Interviewer: The target is a STAS/SEC14 domain-containing protein from Sphingomonas: MYTVVPDPIHPLVRIHLSGFFDSAEVAVFWREEQDVARDAFARHGLYDLLIETPGGGPQGQEVLDAFRRIVTESPVKARRIAIVSGSTLLRMQIRRVFVSDTFQVFATTAEAEAWLTSLVADAAATVA

The starting minibinder is: VLLLPDGSKYADVVEEEDEDGGGGGSLTIYLSVDTDDPEEVFDVLMAAFERFLRSRPSSAVTVVVRATENEEVTDLVREFVNTLKDILSQ

Designer: Every structure and outcome here is computed, not measured.

Interviewer: On the binder, L45 grazes target L89, M46 contacts target L89 and Q93, and E79 hydrogen-bonds to target S87 and the T88 and L89 backbone. Would you expect L45I+M46Q+E79S to destabilise the complex?

Designer: Yes, severely, the predictions say. I45 contacts target L89 and Q46 bonds to target Q93, but S79 keeps only the S87 bond. Serine is probably too short to reach that backbone.

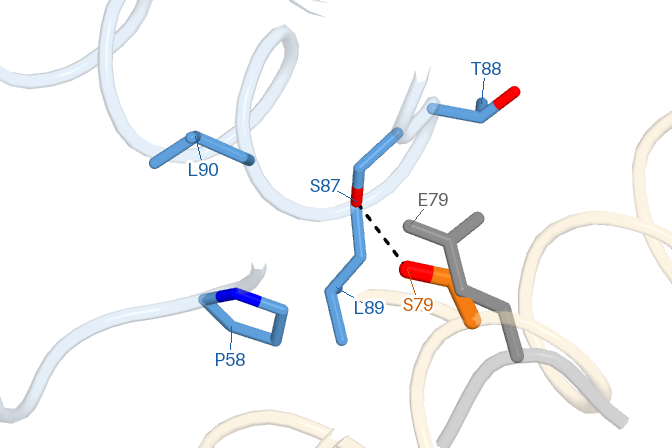
Binder change E79S near target S87, T88 and L89, with the old side chain gray, the new orange and target residues blue. Here and below, any dashes link polar atoms that lie close in one sampled model; the text counts only contacts that most of the models share.

Interviewer: Binder F49 rests on target F20, P58 and Q59, while T68 has no lasting contact. F49Q+T68P: keep or toss?

Designer: Keep; predicted binding improves, making this the running best. Q49 touches target P58 and hydrogen-bonds to its backbone, which may suit that loop better than a ring does. P68 makes no contact but could stiffen its own loop, so neither change gets sole credit.

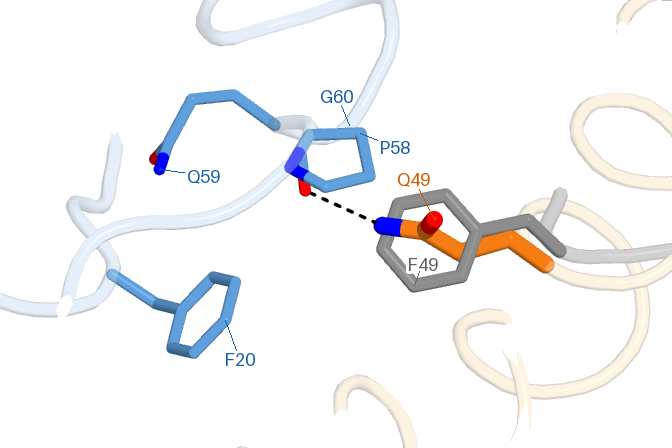
Binder change F49Q beside target F20, P58 and Q59.

Interviewer: Binder E50 bonds to the target's Q61 backbone, E79 holds target S87 to L89, and I87 touches target F20. How does E50H+E79G+I87V affect the thermodynamic favourability of binding?

Designer: It is predicted to drop sharply, and no reliable pose emerges. Glycine cannot make E79's side-chain bonds and tends to weaken helices, though the other changes may contribute.

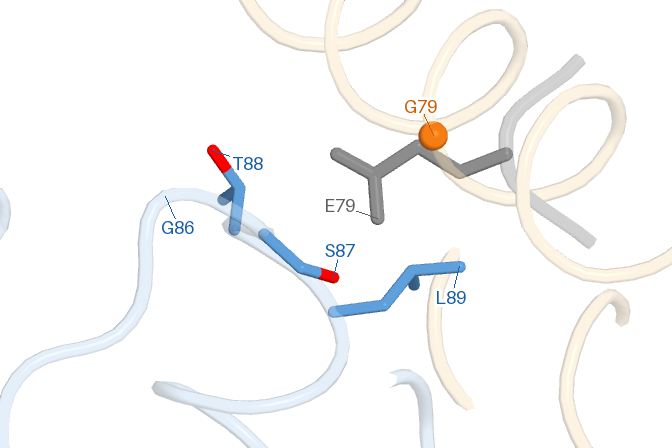
Binder change E79G beside target S87, T88 and L89.

Interviewer: Next to binder E79, F80 just brushes target L89. Does E79R+F80V improve or worsen binding?

Designer: Worsens it greatly, by prediction, leaving the pose uncertain. Arginine donates hydrogen bonds where glutamate accepted them, a likely mismatch for target backbone NH groups.

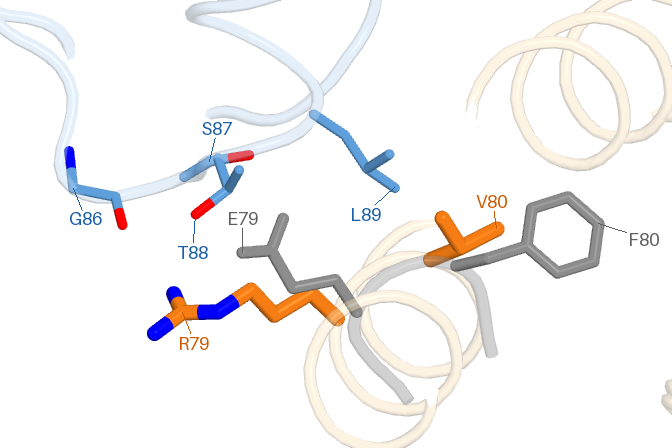
Binder changes E79R+F80V overlaid on the earlier pose, near target S87, T88 and L89.

Interviewer: Binder F42 lies against target L89, M92, Q93 and R96, and Q90 touches target F20 and bonds to its backbone. Would F42Y+Q90N destabilise the complex?

Designer: Yes, it is likely destabilised. Y42 loses target L89, and N90 loses its hold on F20. The added hydroxyl may shift the ring, and asparagine may fall short.

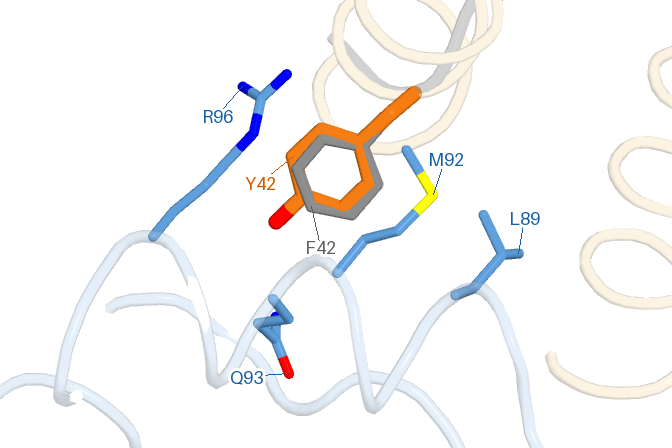
Binder change F42Y among target L89, M92, Q93 and R96.

Interviewer: Binder Q49, E50 and E79 bond to the target backbone at P58, Q61 and T88 to L89, respectively. Keep or toss Q49L+E50T+E79W?

Designer: Toss; predicted binding is far worse, with no dependable pose. Altering three polar anchors together probably costs too many hydrogen bonds.

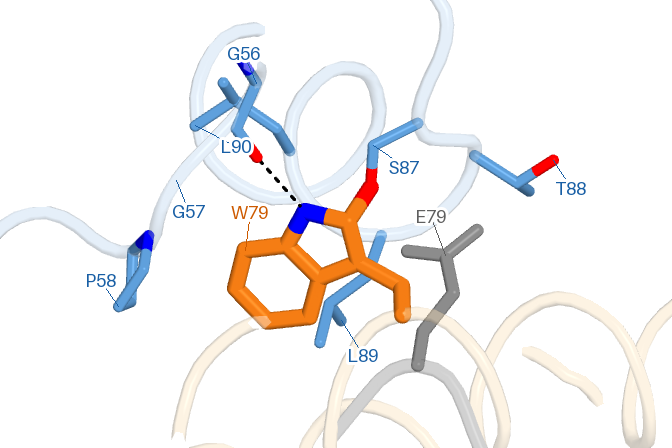
Binder change E79W near target P58, S87, T88 and L89.

Interviewer: Binder V1, K9 and S32 have no steady hold on the target. What does V1P+K9G+S32N do to the favourability of binding?

Designer: It goes up in the predictions, so this mutant becomes the running best. The new residues also stay off the target, and the contacts don't explain the gain.

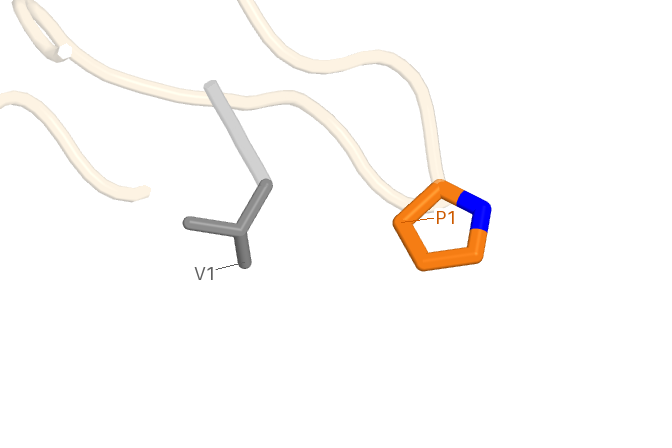
Binder change V1P with the designs superimposed and no target residue close enough to draw.

Interviewer: Binder D86 touches target F20, while E72 and V77 have no stable contacts. Does E72D+V77I+D86A improve or worsen binding?

Designer: Worsens it a great deal, as modelled. Yet A86 still touches target F20 and the others stay clear, so contacts offer no explanation. All three sit in the binder's second helix, whose packing might be disturbed.

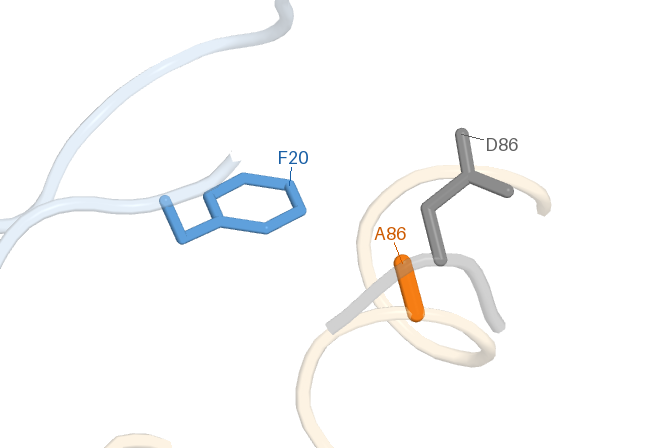
Binder change D86A beside target F20.

Interviewer: Binder V33 and V65, in strands, and E69, in a loop, don't engage the target. Would you expect V33I+V65A+E69D to destabilise the complex?

Designer: No, stability likely stays about the same. The replacements form no contacts either, and the running best stands.

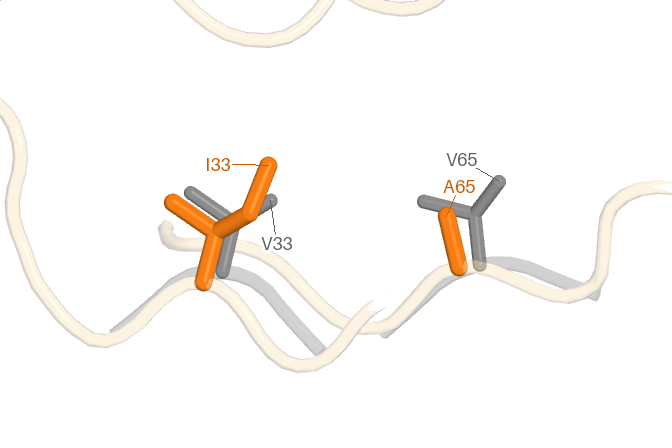
Binder changes V33I+V65A, with no target residue near enough to show.

Interviewer: Binder T83 touches target F20 and P58, while D12 and S89 lack steady contacts. D12T+T83N+S89N: keep or toss?

Designer: Either; predicted binding is about the same, so it isn't carried forward. N83 keeps target F20 but loses P58, and binder Q49 and D86 lose some packing. Those contacts seem to have some slack.

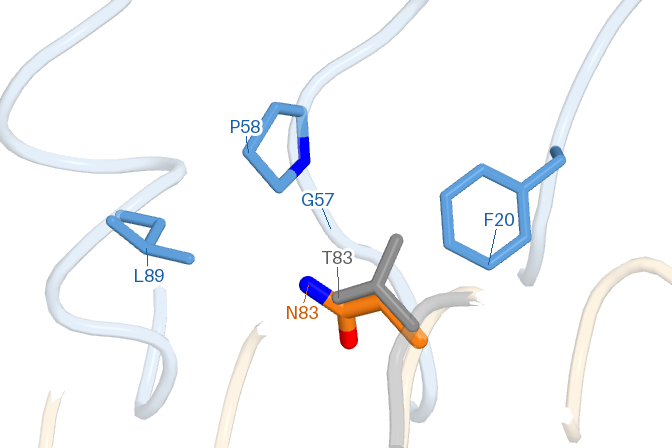
Binder change T83N near target F20 and P58.

Interviewer: Binder L53 skims target G60, L76 leans on target T88 and L89, and E79 makes its hydrogen bonds there. How does L53A+L76E+E79L affect the favourability of binding?

Designer: The computed favourability plunges, and the pose is unresolved. Plausibly the chemistry is backwards, with charge against target L89 and a hydrocarbon where hydrogen bonds formed.

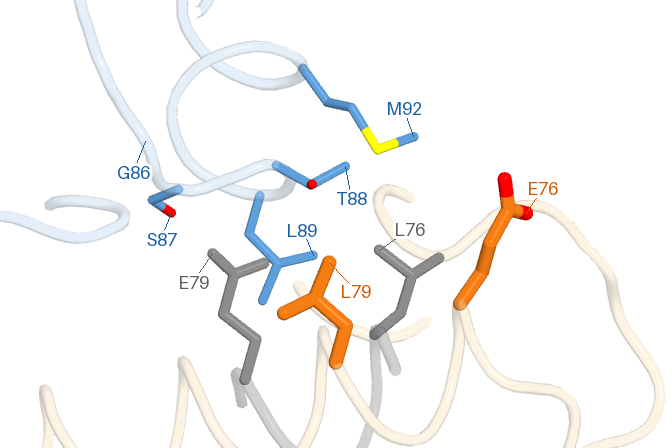
Binder changes L76E+E79L overlaid on the earlier pose, near target S87, T88, L89 and M92.

Interviewer: Binder L45 and L76 both contact target L89, and Q90 bonds to the target's F20 backbone. Does L45E+L76K+Q90K improve or worsen binding?

Designer: Worsens it drastically in the model, with no trustworthy pose. Burying charges against a leucine would be costly, and the F20 bond may go too.

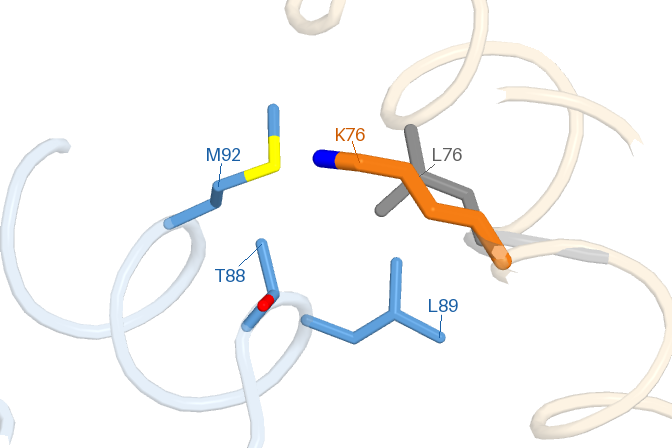
Binder change L76K overlaid on the earlier pose, near target T88, L89 and M92.

Interviewer: Binder E39 forms a salt bridge and a backbone hydrogen bond with target R96, E79 grips target S87 to L89, and F80 grazes L89. Would E39L+E79Q+F80Y destabilise the complex?

Designer: Yes, it is likely much less stable. L39 gives up target R96 for M92, Y80 still only grazes L89, and Q79 keeps the glutamate's bonds. The lost salt bridge, the lost charge at binder position 79, or both may be responsible.

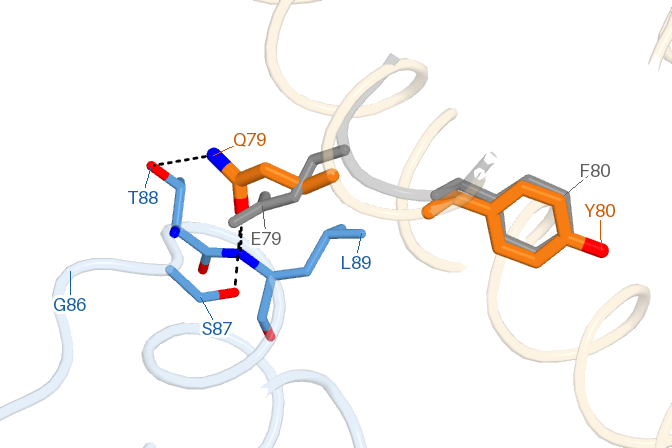
Binder changes E79Q+F80Y beside target S87, T88 and L89.

Interviewer: Binder P38 only just reaches target M92, and K85 has no lasting contact. Keep or toss P38L+K85R?

Designer: Either; predicted binding hardly moves, and the running best stays. L38 remains marginal and R85 unengaged, and a few contacts gained elsewhere bring no evident benefit.

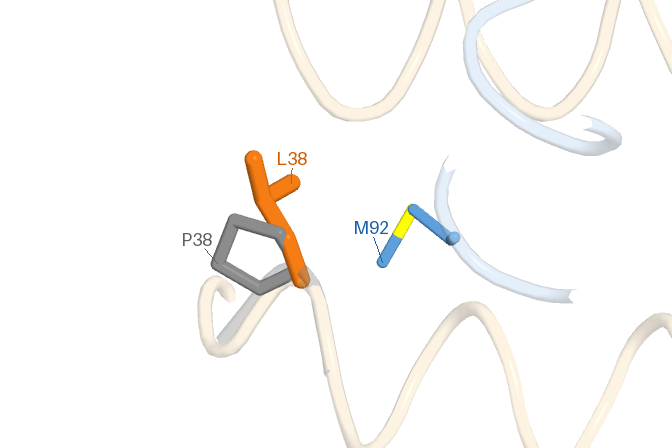
Binder change P38L near target M92.

Interviewer: Binder L4, Y10 and N32 make no steady target contacts. How does L4N+Y10D+N32S affect the favourability of binding?

Designer: It is predicted to be essentially unaffected, so the mutant is set aside. The new residues stay off the target. Restoring serine at binder position 32 suggests that the asparagine is dispensable.

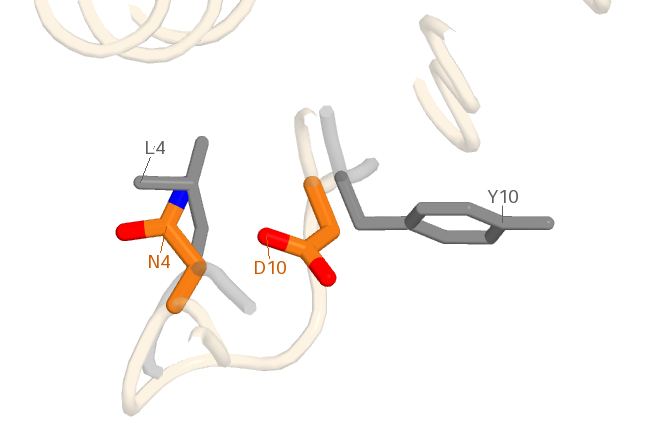
Binder changes L4N+Y10D, with no target residue close enough to draw.

Interviewer: Binder E79 holds target S87 to L89, T83 touches target F20 and P58, and Q90 bonds to F20. Does E79A+T83R+Q90E improve or worsen binding?

Designer: Worsens it heavily, by prediction, and no convincing pose appears. Alanine cannot supply the glutamate's bonds, and arginine may crowd target P58.

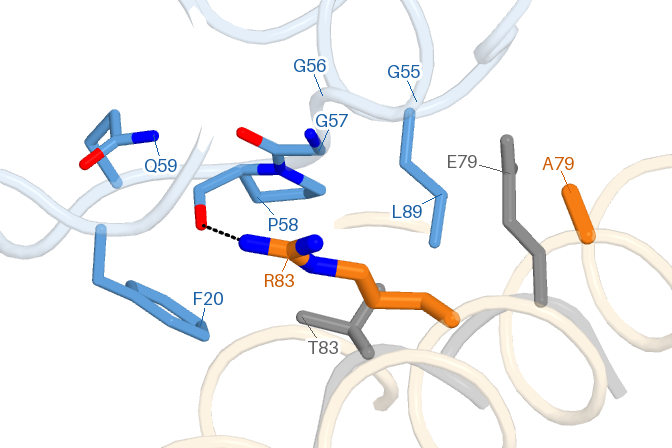
Binder changes E79A+T83R near target F20, P58 and L89.

Interviewer: Which design comes out best overall?

Designer: The one carrying V1P+K9G+S32N+F49Q+T68P, which has a confidently modelled interface and is predicted to bind better than the start: PLLLPDGSGYADVVEEEDEDGGGGGSLTIYLNVDTDDPEEVFDVLMAAQERFLRSRPSSAVTVVVRAPENEEVTDLVREFVNTLKDILSQ

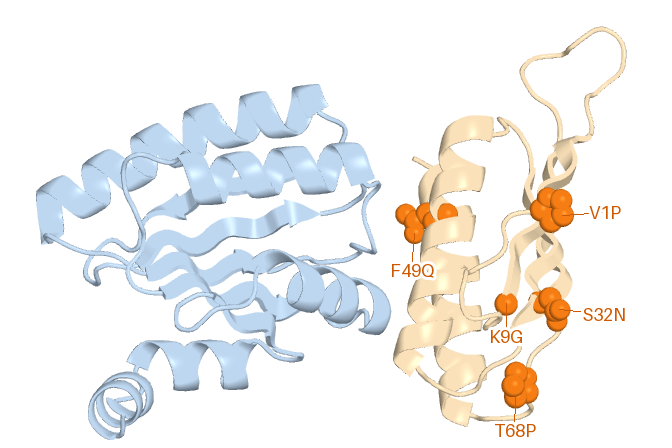
The final complex, with the target pale blue, the binder pale orange and side chains that differ from the start as orange spheres.

Interviewer: What does this target want from a binder?

Designer: The predictions favour glutamate at binder position 79, bonding to target S87 and the T88 and L89 backbone. Every mutant replacing it fares far worse, though none changes it alone. They also favour hydrophobic binder residues F42, L45 and L76 around target L89, and acidic E39 and D43 facing target R96.

Binder Q49, E50 and Q90 supply polar side chains that reach the target backbone at P58, Q61 and F20. Binder T83, D86 and I87 cover target F20, with asparagine tolerated at 83.

The predictions argue against burying charge beside target L89, shortening the polar anchors or giving up the R96 pairing. Changes away from the interface are often tolerated, but can still shift predicted binding either way.